# Tuning a minibinder against a GIY-YIG protein, mutation by mutation

The target is a bacterial GIY-YIG domain-containing protein.

Target sequence: MEYGGYTYILTNSRHTVLYIGVTANLAKRLYEHKNYLVPGFTAKYNMHKLVYYERHDRIEDAIRREKQLKGKTRKKKIDLIVSINPKWSDLSVQI

Starting minibinder sequence: SLDEEIEKEAEELDDLMFKKKIPEDFLESGGKIITPYVIGNLKAIVEINQKTKKAKAFAFKNGKWVEISLEEGIKILKKMIKILKQ

Backbone model:
Amino acid sequence: MEYGGYTYILTNSRHTVLYIGVTANLAKRLYEHKNYLVPGFTAKYNMHKLVYYERHDRIEDAIRREKQLKGKTRKKKIDLIVSINPKWSDLSVQI
Amino acid sequence: SLDEEIEKEAEELDDLMFKKKIPEDFLESGGKIITPYVIGNLKAIVEINQKTKKAKAFAFKNGKWVEISLEEGIKILKKMIKILKQ
């Protein structure tokens, strides 16, 4: 059985910074972000609001998706978020 | 230019990490893409301004991230690429 993965987007309260990541365990990863357990260069941005995620059956597909997003404009990333989360609500309540 | 060279090295590293199924996170702020790289004991951050194409590089020294020259950043990325190709 292949392990699944998530491509996800965090933002700060003002929505000025987007953090795109990949994880096999979204709930655990969100806990790590909220408790500043993720490597220190990102801690200063206070990116704790989950505004987008998508699940893939295979982790390599989640990695491919993250790589695609790295090549897209900020506008395209925002369009993706708004497509499923127009109010920019914190989706972590669903996790 | 050195900006173009470090962007090319970063792209090669990104492609190799994808092939090796190594996830990488990135951050977008103020029109800049900021990518932390951790391969073995090597740590670097590459920042690329999407509009101007100007780059910055950072290394982890004495418990903190410090800006380094693009030449030094390129050398670190090339070492990371070499490690992944072994």

Every structure and binding outcome described here is a computed prediction, not a measurement.

## 1. E28R

Binder E28, in the first strand, pairs its backbone with target L18, rests against target R74 and forms a salt bridge with target K77. E28R reverses its charge.

Predicted affinity falls sharply, and the starting design remains the parent sequence, the one on which new candidates are built. No reliable bound structure emerges, probably because arginine trades the salt bridge for repulsion from two positive neighbors.

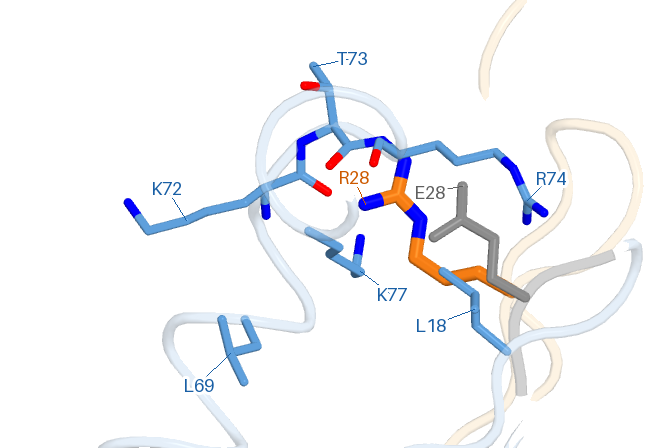
E28R overlaid on the parent's pose, with the old side chain gray, the new one orange and target residues, including L18, R74 and K77, blue. In every panel, a dashed line is a polar contact in that particular model; some don't hold up in repeat predictions, and the text doesn't count them.

## 2. E24Q + L27M

Binder loop residue E24 makes a salt bridge with target K70 but also lies near the negative target E66. Binder L27, in the first strand, touches target V17, Y19, Y45 and M47.

Computed binding goes up, and both mutations enter the parent sequence. Q24 hydrogen bonds to K70, M27 keeps the leucine's partners, and binder P36 and W65 gain contacts with the target loop around V38. Relief of charge repulsion is a plausible cause, but neither mutation is tested alone, so neither can take the credit.

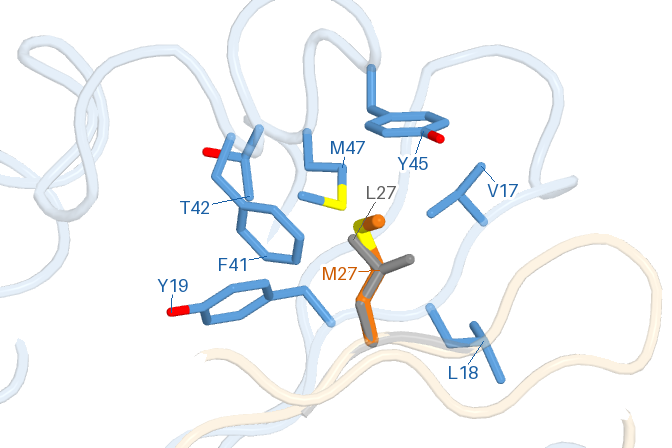
L27M among target residues including V17, Y19, Y45 and M47.

## 3. I34P

In the binder's second strand, I34 leans on the ring of target F41. This candidate puts proline there.

It is a far poorer predicted binder and is dropped. The complex cannot be modelled with confidence. Proline restricts the backbone and lacks an amide hydrogen, so it may disrupt the sheet that presents this side of the binder.

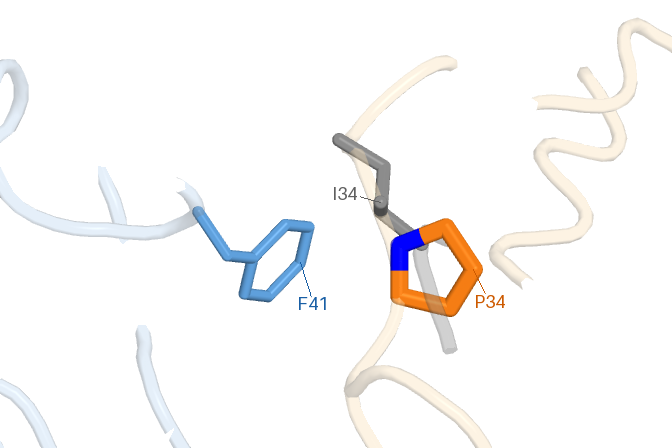
I34P overlaid on the parent's pose beside target F41.

## 4. P23F

Binder P23 sits in the loop before the first strand, against target V22 and I63. P23F swaps its compact ring for a large aromatic side chain.

Computed binding goes down steeply, so proline stays. With no trustworthy pose to inspect, the likeliest explanation is that phenylalanine is too bulky for the space.

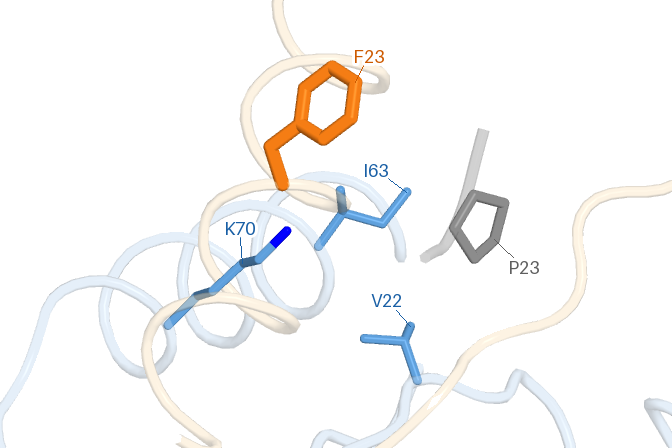
P23F overlaid on the parent's pose near target V22, I63 and K70.

## 5. F26W

Binder F26, in the first strand, hydrogen bonds backbone to backbone with target I20 and nestles among target I20, E66, L69, K70 and K77. Tryptophan enlarges the ring system.

The mutation is expected to hurt and is not kept. W26 retains all those partners, although binder P36 loses touch with target V38. The larger ring may fit the pocket only by nudging the binder out of position elsewhere.

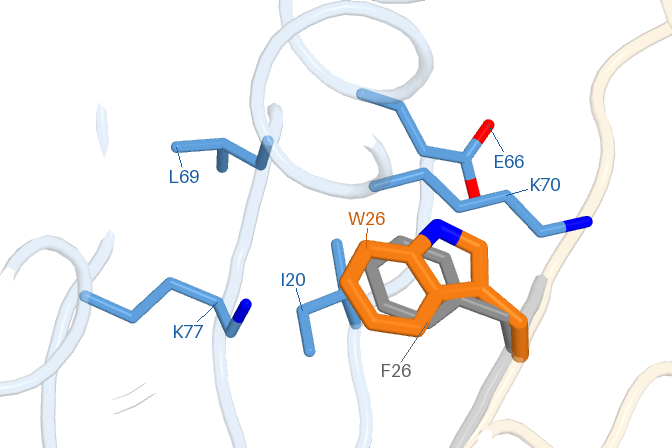
F26W surrounded by target I20, E66, L69, K70 and K77.

## 6. F18Y

On the binder's first helix, F18 lies across I63, R64 and K67 of a target helix. Tyrosine adds a hydroxyl to the ring.

Predicted affinity is about the same, and the parent sequence stands. Y18 keeps the packing and hydrogen bonds to R64, while binder Y37 gains a hydrogen bond to target K70. These bonds may do little more than replace ones made with water.

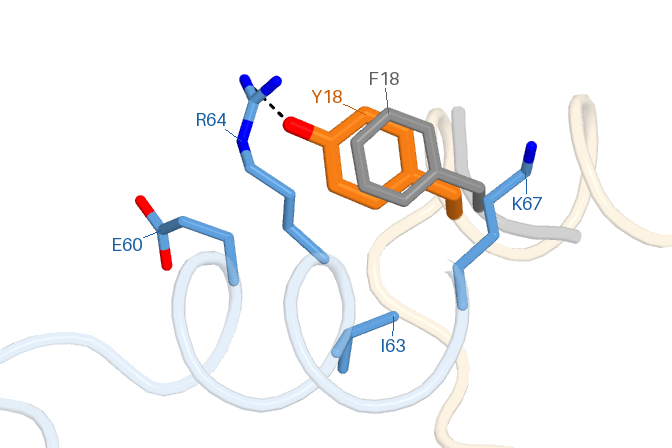
F18Y beside target E60, I63, R64 and K67.

## 7. F18M

The same binder phenylalanine, lying on target I63, R64 and K67, now becomes methionine.

Predicted affinity rises, and F18M joins the parent sequence. M18 touches the same residues, so the contacts alone do not explain the gain. A flexible, unbranched chain may settle against this helix more comfortably than either rigid ring.

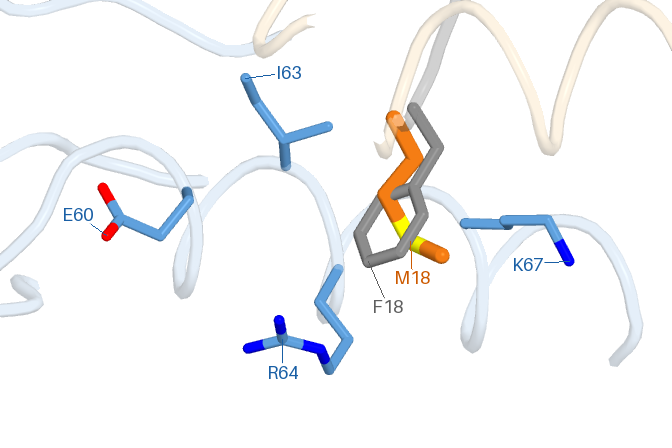
F18M alongside target E60, I63, R64 and K67.

## 8. D25P

Binder D25, just before the first strand, hydrogen bonds to target Y19 and the backbone of target V22, and touches target Y19, G21 and L37. This candidate replaces it with proline.

The result is a better predicted binder, which becomes the parent sequence. P25 keeps only the packing against Y19. Next door, binder Q24 exchanges its hydrogen bond to target K70 for one from its backbone to target E66. Proline may hold the loop in a shape suited to binding, outweighing the lost contacts.

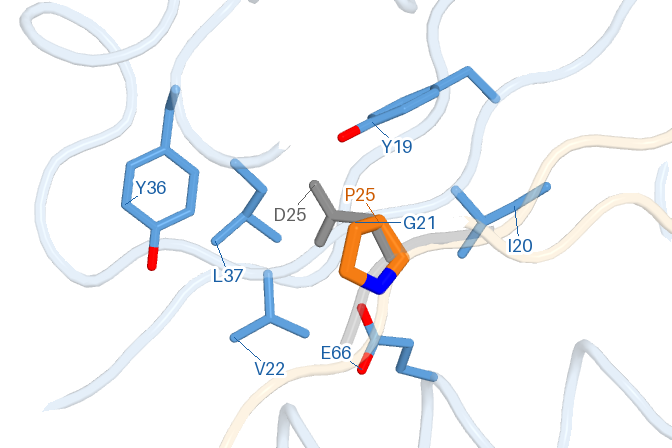
D25P with target residues including Y19, G21, V22, L37 and E66.

## 9. I22M

Binder loop residue I22 only grazes target I63. Methionine keeps the position hydrophobic but removes the branch.

Computed binding holds steady, and the mutation is not adopted. M22 is just as peripheral, which probably leaves its shape little influence on the interface.

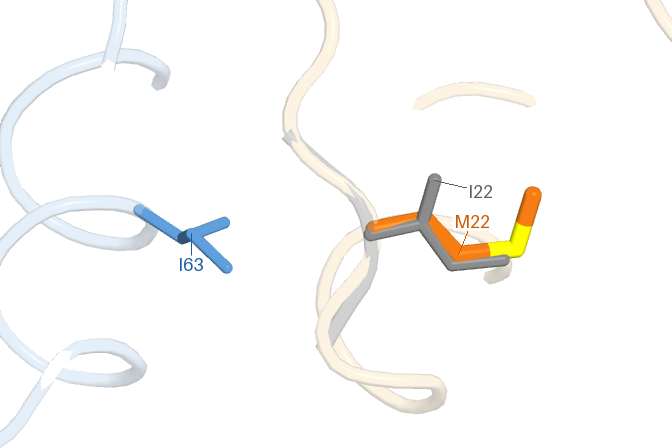
I22M near target I63.

## 10. I33R

Binder I33, in the second strand, rests against target K70. Arginine brings extra length and a positive charge.

The mutation is predicted to be damaging, so isoleucine stays. R33 still touches K70 and hydrogen bonds to its backbone, but sits close to the positive target K77. Binder F26 loses contact with target E66, and binder E28 trades its packing on target R74 for a backbone hydrogen bond. Repulsion and disturbed packing probably cost more than the new bonds return.

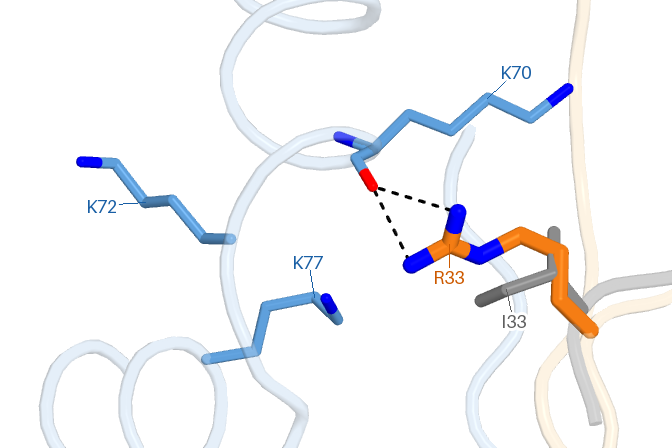
I33R beside target K70, K72 and K77.

## 11. F26Y

Binder F26 occupies the pocket lined by target I20, E66, L69, K70 and K77. This time its ring gains a hydroxyl.

Predicted affinity falls, and the parent sequence keeps phenylalanine. Y26 preserves the backbone pairing with I20 and hydrogen bonds to the backbones of E66 and K70, but loses L69 and K77. Elsewhere, binder E28 gains a salt bridge with target R74, and binder T35 stops packing against target K70. Satisfying the hydroxyl appears to draw the ring out of its snug fit.

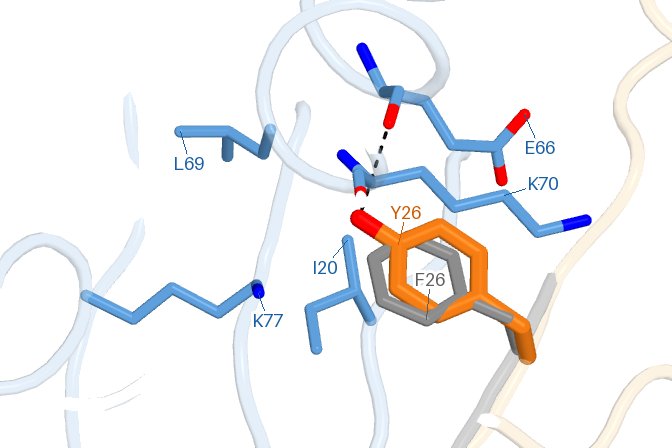
F26Y among target I20, E66, L69, K70 and K77.

## 12. Q50E

Q50, in a binder loop, makes only glancing contact with target K72. Glutamate offers that lysine an opposite charge.

The mutation is predicted to be tolerated, with no clear gain, and is left out. E50 forms no salt bridge and seems too far toward the rim for its charge to matter.

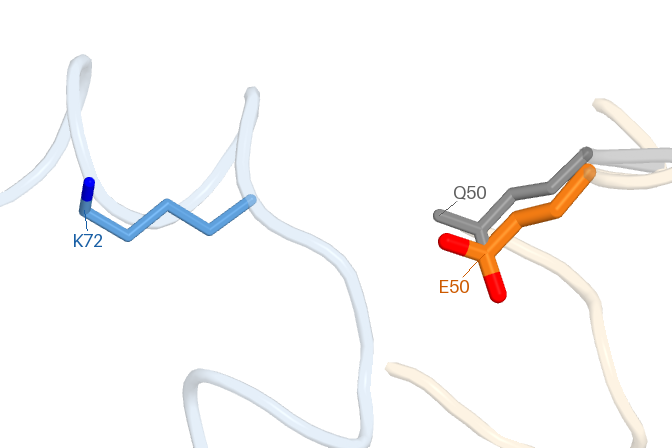
Q50E near target K72.

## 13. M18E

Binder M18 lies along target I63, R64 and K67. M18E places a negative charge beside the two basic residues.

Computed binding is essentially unchanged, and methionine stays. E18 keeps the packing and adds salt bridges with R64 and K67. Its flexible chain may fit much as methionine does, while the cost of stripping water from the charges offsets their attraction.

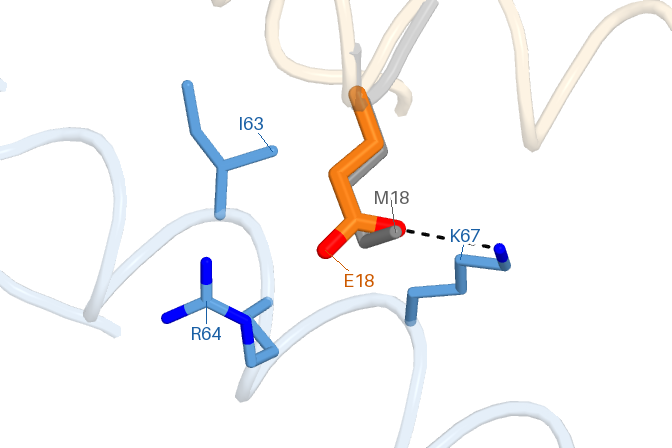
M18E against target I63, R64 and K67.

## 14. P23A

Binder P23, tucked against target V22 and I63, is trimmed to alanine.

Predicted affinity stays about level, leaving the parent sequence as it is. A23 reaches both partners, though binder P36 loses contact with target F41. Taken with P23F, this suggests that small size matters more here than proline's rigidity.

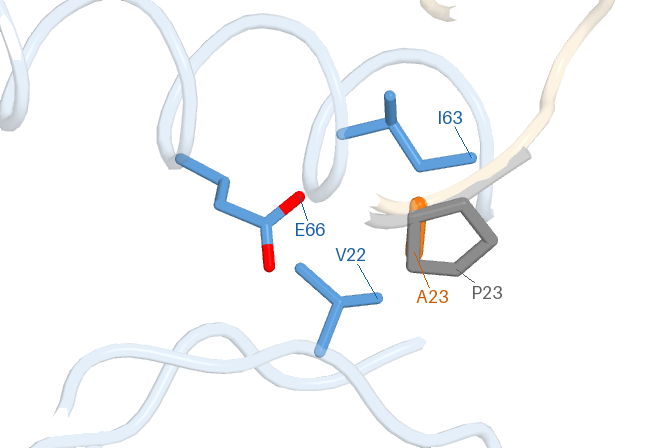
P23A beside target V22, I63 and E66.

## 15. D15E

Binder D15, on the first helix, touches target K67 and forms a salt bridge with it. Glutamate extends the side chain by one carbon.

The mutation is expected neither to help nor to hurt, and is not carried forward. E15 makes the same contacts, presumably because the flexible lysine can meet an acid of either length.

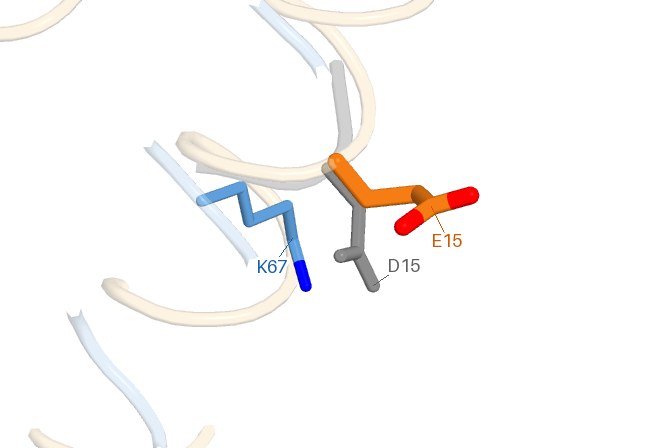
D15E next to target K67.

## 16. F26L + M27R

Two neighbors in the binder's first strand change together. F26 pairs with target I20 and fills the pocket around target L69 and K70, while M27 now lies against target F41, Y45 and M47.

Computed binding goes down sharply, and both mutations are discarded. No dependable bound arrangement is predicted. Leucine may underfill the pocket, and arginine may be unwelcome on a hydrophobic patch, but their effects cannot be separated.

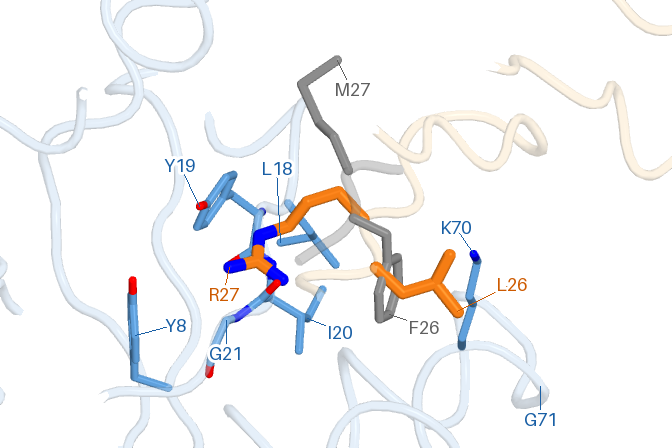
F26L + M27R overlaid on the parent's pose, with target residues including L18, Y19, I20 and K70.

## The resulting design

The best design carries F18M + E24Q + D25P + L27M. It is a far better predicted binder than the starting sequence, and its interface is modelled with confidence.

Final sequence: SLDEEIEKEAEELDDLMMKKKIPQPFMESGGKIITPYVIGNLKAIVEINQKTKKAKAFAFKNGKWVEISLEEGIKILKKMIKILKQ

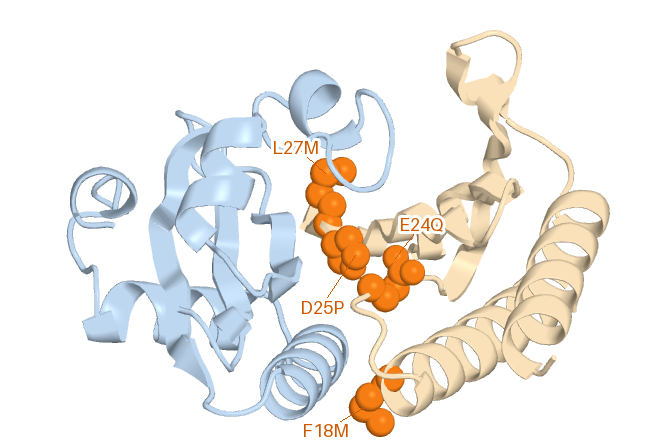
The final complex, with the target pale blue, the binder pale orange and side chains that differ from the start as orange spheres.

## What this target wants from a binder

The predictions favor a binder strand that pairs with the backbone of target L18 and I20. Along it, binder position 26 prefers phenylalanine to tryptophan or tyrosine, methionine at 27 covers the hydrophobic patch of target F41, Y45 and M47, and glutamate at 28 complements target R74 and K77. Binder I34, P36 and I45 add hydrophobic packing around target F41.

In the preceding binder loop, the favored pattern is a small residue at 23 and proline at 25, with neutral glutamine at 24 supported only in combination with M27. On the binder's first helix, acids at 14 and 15 meet target K70 and K67, and position 18 does better in the predictions with flexible methionine or glutamate than with an aromatic ring.

The predictions disfavor arginine at binder positions 28 and 33, near target K77, as well as bulk at 23, proline at 34 and the F26L + M27R pair. Extra hydrogen bonds and salt bridges do not reliably raise predicted affinity here, so side-chain fit, backbone shape and avoiding like charges appear to be the better guides.